# Fitting a minibinder to a mussel F-BAR protein

A phenylalanine sits on one of the target's helices, with a leucine one turn before it and a lysine one turn after. It marks a mostly helical site on an F-BAR domain-containing protein from Mytilus galloprovincialis. The binder is a 63-residue minibinder that lays two helices against this site.

Target sequence: MQIFEEKMDAREKLNTAKLDEINNIKKQTETFVQSVKDSQIQDQTRFNKSYQEVVEYFKIKATNETDIYGDQINTLLESFSSKIEVFTEAEKKRESVIELMQLHLDREQKRFNFSSGQKQTCPQVWSGADLSTGLVKSRLVHRSGLEQTRR

Starting design: MDEEYNKKALELLKELDSLMDEYQKIYRKSRGGNDPESREAAQEIQEKQFEVLEKLIEIERKA

Modelled complex:
Amino acid sequence: MQIFEEKMDAREKLNTAKLDEINNIKKQTETFVQSVKDSQIQDQTRFNKSYQEVVEYFKIKATNETDIYGDQINTLLESFSSKIEVFTEAEKKRESVIELMQLHLDREQKRFNFSSGQKQTCPQVWSGADLSTGLVKSRLVHRSGLEQTRR
Amino acid sequence: MDEEYNKKALELLKELDSLMDEYQKIYRKSRGGNDPESREAAQEIQEKQFEVLEKLIEIERKA
Repeated sequence: MQIFEEKMDAREKLNTAKLDEINNIKKQTETFVQSVKDSQIQDQTRFNKSYQEVVEYFKIKATNETDIYGDQINTLLESFSSKIEVFTEAEKKRESVIELMQLHLDREQKRFNFSSGQKQTCPQVWSGADLSTGLVKSRLVHRSGLEQTRR
Repeated sequence: MDEEYNKKALELLKELDSLMDEYQKIYRKSRGGNDPESREAAQEIQEKQFEVLEKLIEIERKA
């Protein structure tokens, strides 16, 4: 029956479009997470490089200066040493937040794959469970429906 | 040796020290900067730290 085949074709095209959308969102999210990681590595590298260069230069300058300038420089360099640990601790904390973001995105991807697969590949399996409750025709429409964001 | 450069270097080193103190205070107050306001404040301070470090490197290169 040609009308039934057209309905099945439209459903297959809708399923393919949803899978494409999910894959695009996954790629965009993975690109974003990688960009955040790369930015953090660049910031750590930039700070460490600039800080060490400054510290090394002024250490030498303080050694060559036997006056009040040398003493003031040494006092400040000692103060920096005690404070750099907080910066390192904060950087470790940001790394942990990024790792939690990645874990969350992985869980959302698995949720999308599971939900999409059950809605699209197994109307009969879902329909089998759904039909046994007698309520679920509207749920098949609801799951494929316009609620692109599930909330 | 240019005394004006030495004076400016000490001012920049003192400014860096103060910025590190401000960063520590935000970290302690906010339990590591997890709330949005603390992250914004820490980020602002970190950008100022980079600016000061760049100025110190300029002094180094001119010396």

Every structure and binding outcome here is a computed prediction, not a measurement. Each trial makes its swaps in the binder's best version so far, called the working design.

## Trial 1: p.Asp17Pro and p.Ala63Gln

Binder Asp17, in the first helix, lies against target Leu76 and Phe80, hydrogen-bonds to Ser79 and forms a salt bridge with Lys83. The binder's terminal Ala63 grazes target Tyr57. Is this variant predicted to bind less well than the working design?

Result: Yes, far less well, and no reliable pose emerges. Proline cannot make aspartate's polar bonds and tends to disrupt helices, so it is the likelier culprit.

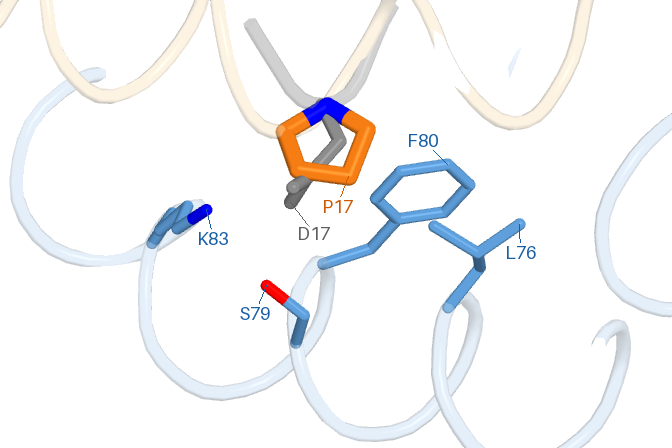
The p.Asp17Pro variant laid onto the earlier pose near target Ser79, Phe80 and Lys83, with the old side chain gray, the new one orange and target residues blue. Throughout, dashed lines are the polar contacts of just the one model drawn; the text follows the consensus of the predictions, so the two can differ.

## Trial 2: p.Tyr27Phe and p.Gln46His

Binder Tyr27 rests on target Val86 and Ala90, while binder Gln46, in the second helix, meets target Phe87. How do these swaps look for binding?

Result: Very poor; predicted binding deteriorates sharply, leaving the binder's placement uncertain. The old contacts do not explain why such modest changes cost so much.

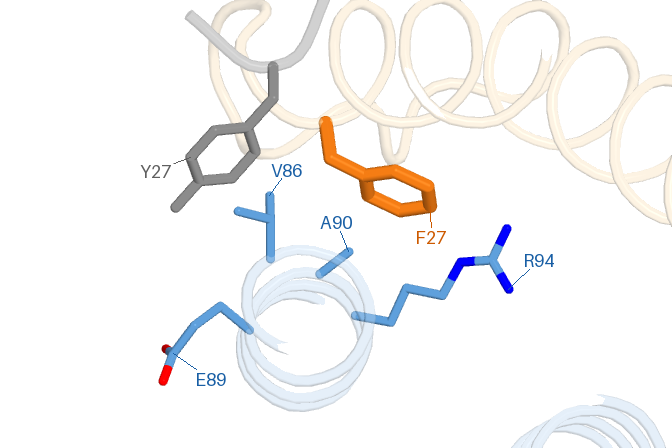
The p.Tyr27Phe swap beside target Val86, Glu89, Ala90 and Arg94.

## Trial 3: p.Ala9Ile and p.Gly32Glu

Binder Ala9 sits against target Phe58, and Gly32, in the binder's loop, brushes target Lys93. How does the variant fare against the working design?

Result: It fares far worse in prediction, with no dependable pose. Isoleucine may crowd its neighbors, or the loop may need glycine's flexibility.

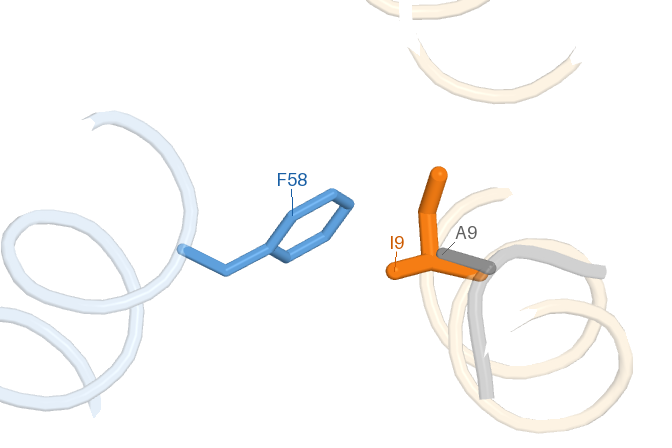
The p.Ala9Ile variant laid onto the earlier pose beside target Phe58.

## Trial 4: p.Asp2Glu and p.Gln24Ile

Binder Asp2 has no lasting contact, while binder Gln24 leans on target Lys83 and Val86. Is the variant expected to bind less well than the working design?

Result: No, it is expected to bind better, and both swaps are carried forward. Binder Glu2 forms a salt bridge with target Lys61, though near the like-charged Glu65. Binder Ile24 covers target Val86 and Phe87, a greasy patch that plausibly suits it better than glutamine. Either swap could supply the gain.

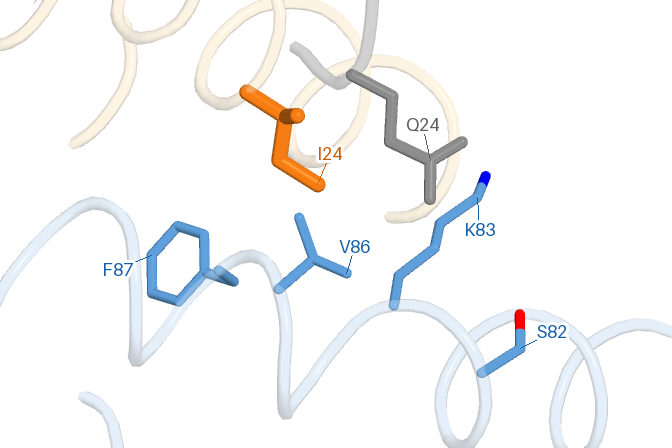
The p.Gln24Ile swap among target Lys83, Val86 and Phe87.

## Trial 5: p.Asp17Ser and p.Phe50Ile

Binder Asp17 bonds to target Ser79 and Lys83 and touches Phe80. Binder Phe50 lies across target Asp43, Arg46 and Phe47. What is the outlook for binding?

Result: Unremarkable; predicted binding is about unchanged, and the working design stays. Binder Ser17 keeps target Phe80 and hydrogen-bonds to Lys83, perhaps standing in for the salt bridge. Binder Ile50 still meets target Arg46 and Phe47, so a ring seems unnecessary there.

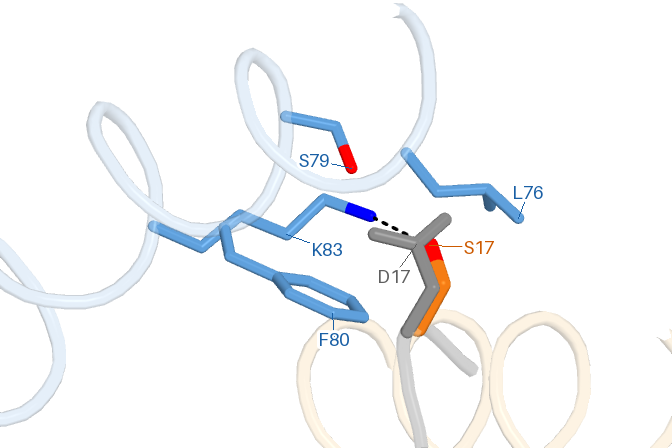
The p.Asp17Ser swap near target Ser79, Phe80 and Lys83.

## Trial 6: p.Leu16Phe and p.Glu60Asp

Binder Leu16 touches target Phe80. Binder Glu60 lies against target Tyr57 and the like-charged Glu53. How does this variant compare with the working design?

Result: It is predicted to fare far worse and finds no convincing pose. The ring may be too bulky, while aspartate keeps the charge conflict and favors helices less than glutamate.

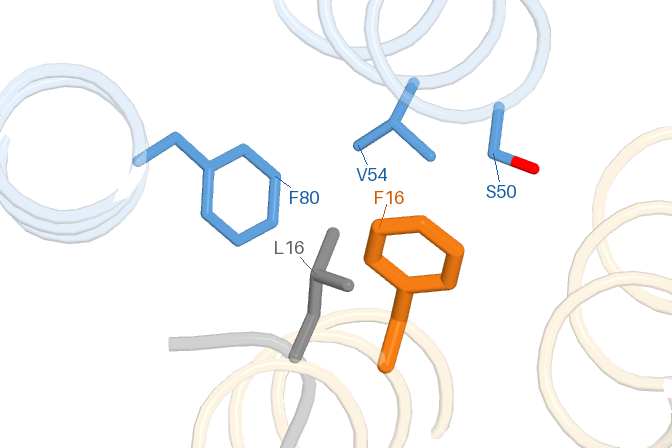
The p.Leu16Phe swap near target Ser50, Val54 and Phe80.

## Trial 7: p.Gln46Phe and p.Glu60Lys

Binder Gln46 now hydrogen-bonds to target Glu91, and binder Glu60 still adjoins target Glu53 and Tyr57. Does modelled binding weaken?

Result: No, the variant is modelled to bind about as well, and is not kept. Binder Phe46 settles on target Asp43 and Phe47, and binder Lys60 forms a salt bridge with target Glu53. Losses may offset these gains, including the Glu91 bond and binder Glu54's salt bridge to target Arg46.

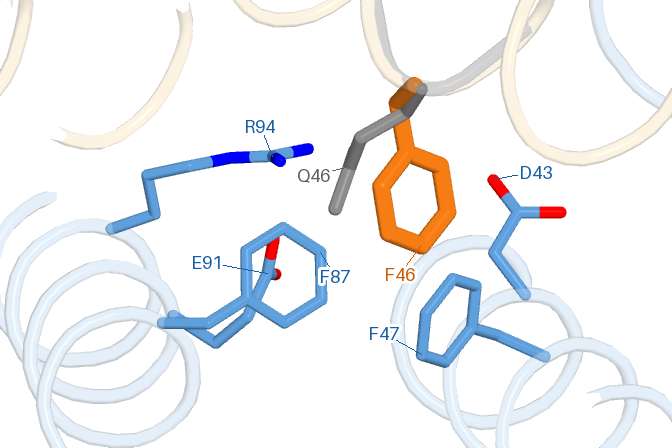
The p.Gln46Phe swap, with the old binder laid onto the new pose, near target Asp43, Phe47 and Glu91.

## Trial 8: p.Ile24Leu and p.Leu53Gly

Binder Ile24 covers target Val86 and Phe87. Binder Leu53 nestles among target Phe47, Ser50 and Val54. How does this pair look for binding?

Result: Very poor; predicted binding falls steeply and the binder shifts. Binder Leu24 keeps the old contacts and adds target Lys83, but binder Gly53 only skims target Val54. Glycine probably leaves a cavity and loosens the helix.

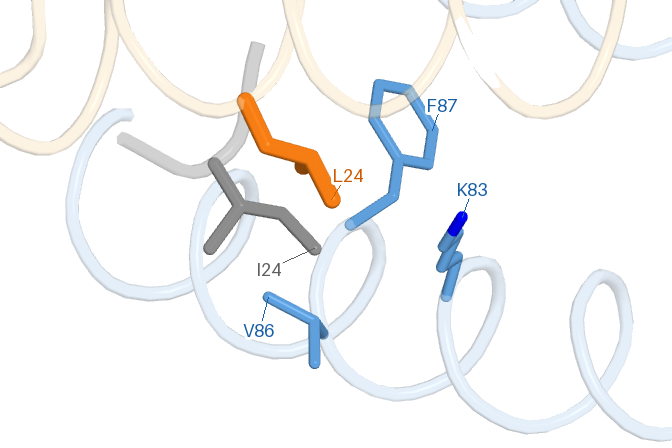
The p.Ile24Leu swap against target Lys83, Val86 and Phe87.

## Trial 9: p.Tyr27Phe and p.Arg31Ser

Binder Tyr27 now meets target Ala90, Lys93 and Arg94, while the binder's loop residue Arg31 has no regular partner. How does the variant fare?

Result: About equally in prediction, so nothing is carried forward. Binder Phe27 holds target Ala90 and Arg94, and binder Ser31 stays free. The hydroxyl looks dispensable here, which casts suspicion on p.Gln46His in trial 2, although the surrounding design differs.

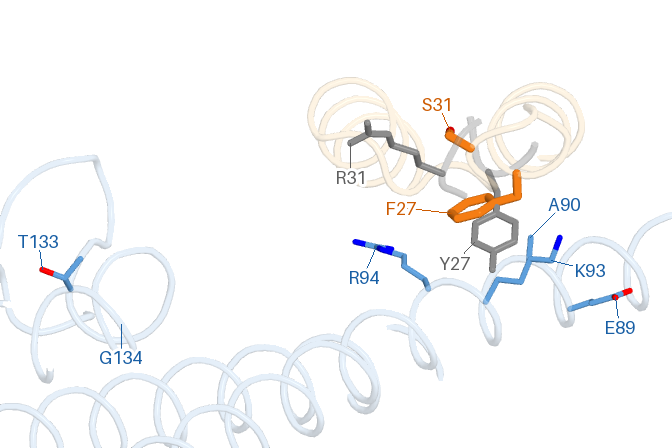
The p.Tyr27Phe and p.Arg31Ser swaps near target Ala90, Lys93, Arg94 and Thr133.

## Trial 10: p.Glu54Tyr and p.Glu60Gln

Binder Glu54 forms a salt bridge with target Arg46, and binder Glu60 sits by target Glu53 and Tyr57. Is the variant predicted to bind less well?

Result: Yes, much less well, with no trustworthy pose. Tyrosine cannot make the salt bridge, but trial 7 loses that without net harm, so the contacts offer no clear explanation.

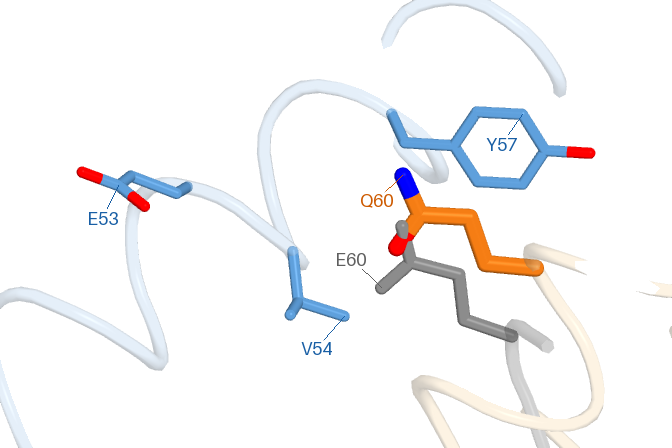
The p.Glu60Gln swap beside target Glu53, Val54 and Tyr57.

## Trial 11: p.Met20Val and p.Glu54Asp

Binder Met20 reaches target Lys83, Ile84 and Phe87, and binder Glu54 pairs with target Arg46. What are the prospects for binding?

Result: Very poor; computed binding deteriorates greatly. Binder Val20 loses target Ile84, and binder Asp54 hardly reaches target Arg46. Both side chains are shorter and less suited to helices, so both may contribute.

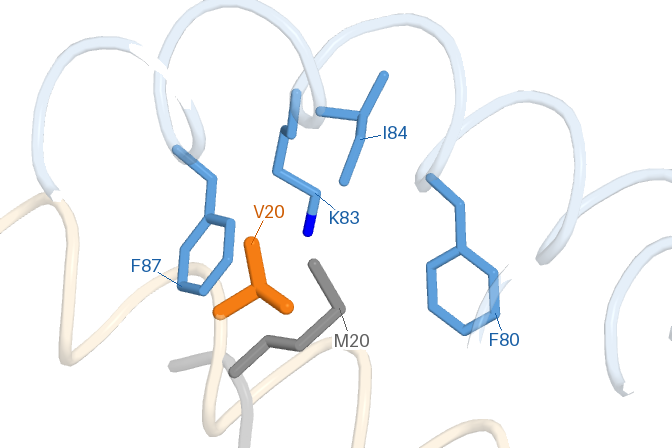
The p.Met20Val swap among target Phe80, Lys83, Ile84 and Phe87.

## Trial 12: p.Arg39Gln and p.Phe50Leu

Binder Arg39, in the second helix, has no consistent contact. Binder Phe50 spans target Asp43, Arg46 and Phe47. How does this variant fare against the working design?

Result: It fares better in prediction and becomes the working design. Binder Gln39 hydrogen-bonds to target Arg94, and binder Leu50 keeps the ring's partners. Removing a positive charge near Arg94 may let the helix settle, as binder Ala42 now touches that arginine too. Neither swap is tested alone.

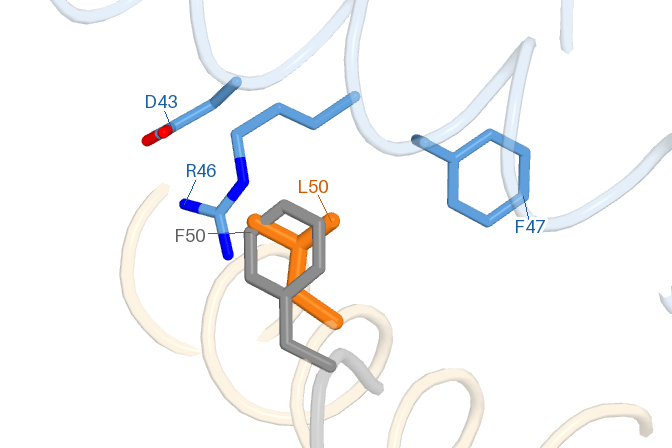
The p.Phe50Leu swap against target Asp43, Arg46 and Phe47.

## Trial 13: p.Asp17Tyr and p.Ile24Tyr

Binder Asp17 contacts target Leu76, Ser79, Phe80 and Lys83, and binder Ile24 contacts target Lys83, Val86 and Phe87. Is binding expected to weaken?

Result: Yes, it is expected to weaken greatly, and the pose is unresolved. Large rings may not fit where smaller side chains already lie close to the target helix.

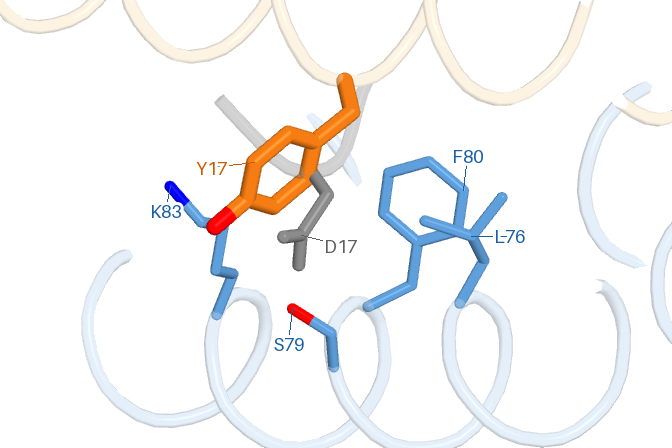
The p.Asp17Tyr swap near target Leu76, Ser79, Phe80 and Lys83.

## Trial 14: p.Arg31Ile and p.Leu53Phe

Binder Arg31 has no steady partner, while binder Leu53 sits among target Phe47, Ser50, Tyr51 and Val54. How do these swaps look for binding?

Result: Very poor; predicted binding drops sharply. Binder Ile31 lands on target Ala90, Lys93 and Arg94, and binder Phe53 keeps leucine's partners. However, the pose shifts, and binder Leu13 and Asp17 lose target Phe80. Either swap may be levering the binder out of place.

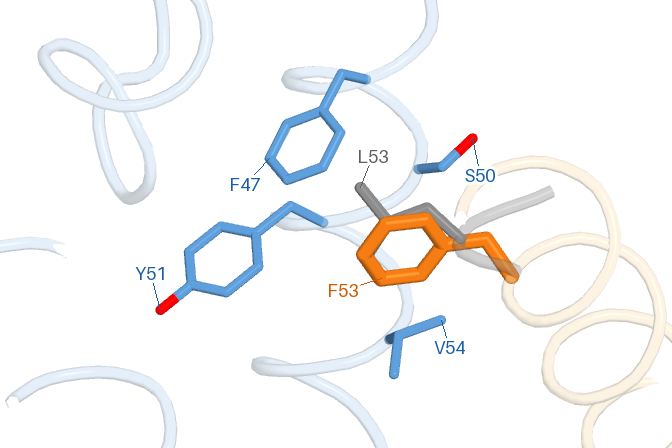
The p.Leu53Phe swap among target Phe47, Ser50, Tyr51 and Val54.

## Trial 15: p.Asp35Ser and p.Gln43Glu

Binder Asp35, in the loop, grazes target Ser132, and binder Gln43 skims target Arg94 and Leu135. How does the variant compare?

Result: It is predicted to fare about equally and is not adopted. Binder Ser35 has no stable contact, and binder Glu43 only brushes target Arg94 and Arg143, probably too loosely for the opposite charges to help.

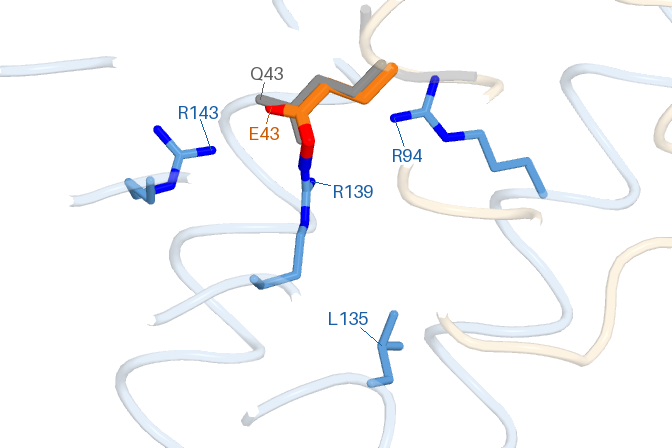
The p.Gln43Glu swap near target Arg94, Leu135 and Arg143.

## Trial 16: p.Ala9Ile and p.Leu13Met

Binder Ala9 touches target Phe58, and binder Leu13 lies among target Phe58, Leu76 and Phe80. Is this variant modelled to bind less well?

Result: No, about as well, and the working design stands. Binder Ile9 keeps target Phe58, while the similarly greasy binder Met13 trades it for target Leu77. Isoleucine can evidently fit here, making p.Gly32Glu the stronger suspect in trial 3, unless methionine is making room.

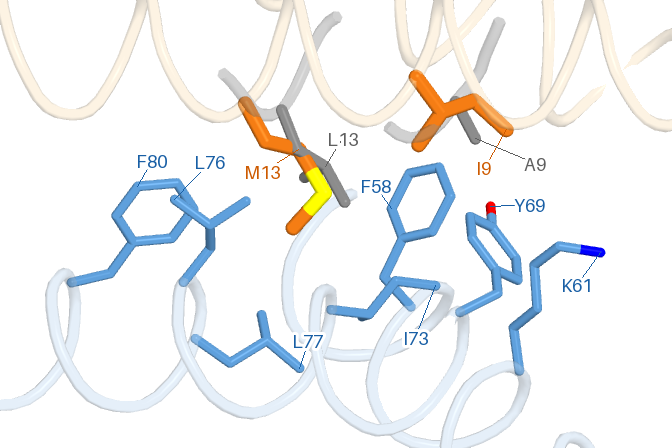
The p.Leu13Met and p.Ala9Ile swaps near target Phe58, Leu76, Leu77 and Phe80.

## Trial 17: p.Leu53Phe and p.Ala63Gly

Binder Leu53 contacts target Phe47, Ser50, Tyr51 and Val54, and binder Ala63 lightly touches target Tyr57. What is the outlook for binding?

Result: Poor; predicted binding deteriorates, though less than in trial 14. Binder Gly63 remains marginal. Binder Phe53 now also reaches target Phe80, while binder Leu13 and Asp17 again stop packing against it. The repeated loss suggests that the larger side chain disturbs the first helix's fit.

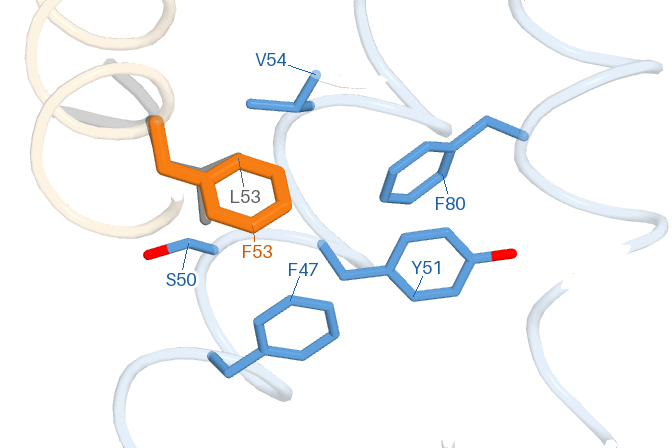
The p.Leu53Phe swap with target Phe47, Tyr51, Val54 and Phe80.

## Trial 18: p.Leu10Trp and p.Leu50His

Binder Leu10 fits against target Tyr69, Gln72 and Ile73, and binder Leu50 against target Asp43, Arg46 and Phe47. How does this variant fare?

Result: Far worse in prediction, with no credible pose. Tryptophan may overfill its space, and histidine is more polar than the other residues tried at binder position 50.

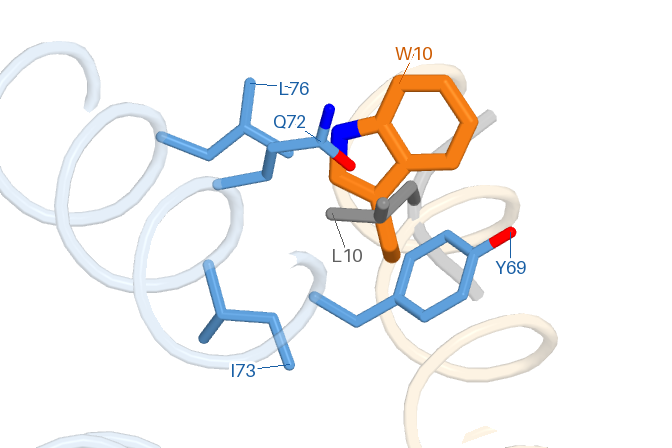
The p.Leu10Trp swap near target Tyr69, Gln72, Ile73 and Leu76.

## Trial 19: p.Leu13Val and p.Tyr27Arg

Binder Leu13 meets target Phe58, Leu76 and Phe80. Binder Tyr27 lies along target Val86, Glu89, Ala90 and Lys93. Is the variant predicted to bind less well?

Result: Yes, far less well, and it cannot be placed reliably. Valine may fall short where leucine and methionine reach, while arginine brings positive charge near target Lys93 and Arg94.

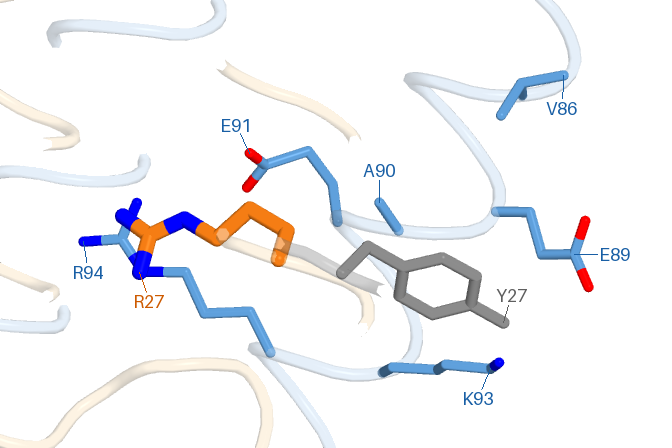
The p.Tyr27Arg swap near target Glu89, Ala90, Lys93 and Arg94.

## The final design: p.Asp2Glu, p.Gln24Ile, p.Arg39Gln and p.Phe50Leu

The best design is that of trial 12, which also carries the swaps of trial 4. It is predicted to bind far better than the start, with a confidently modelled interface.

Final sequence: MEEEYNKKALELLKELDSLMDEYIKIYRKSRGGNDPESQEAAQEIQEKQLEVLEKLIEIERKA

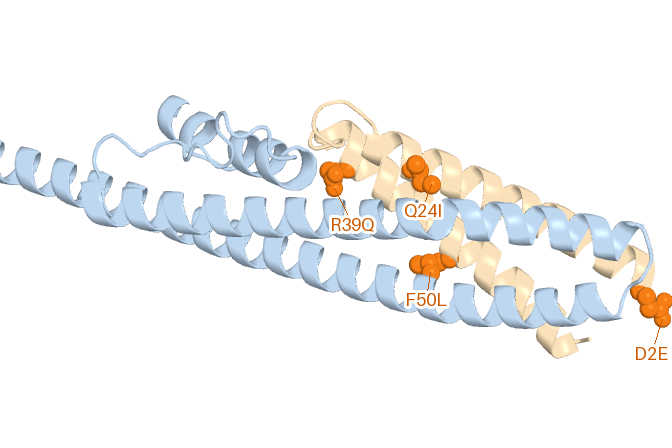
The whole final complex, with the target pale blue, the binder pale orange and side chains that differ from the start as orange spheres.

## What this target wants from a binder

Because the swaps come in pairs, preferences at single positions are inferences. The predictions favor medium-sized hydrophobic side chains along the first helix: leucine at binder positions 10 and 16, leucine or methionine at 13, methionine at 20 and isoleucine at 24. These cover the target's greasy surface from Tyr69 through Phe80 to Phe87. On the second helix, they favor leucine at 50 and 53, against target Phe47 and its neighbors.

Around this core, the predictions favor a small polar residue at binder position 17 for target Lys83, an aromatic ring at 27 over target Ala90, and glutamine at 39 for target Arg94. Binder Gly32 and Glu54 are safest left alone, since every variant changing them is predicted to fare far worse.

The predictions disfavor proline or glycine within the helices, larger rings at binder positions 10, 16, 17, 24 and 53, shortening 13 or 20 to valine, histidine at 46 or 50, and arginine at 27. An added contact seems to help only if the rest of the interface stays seated.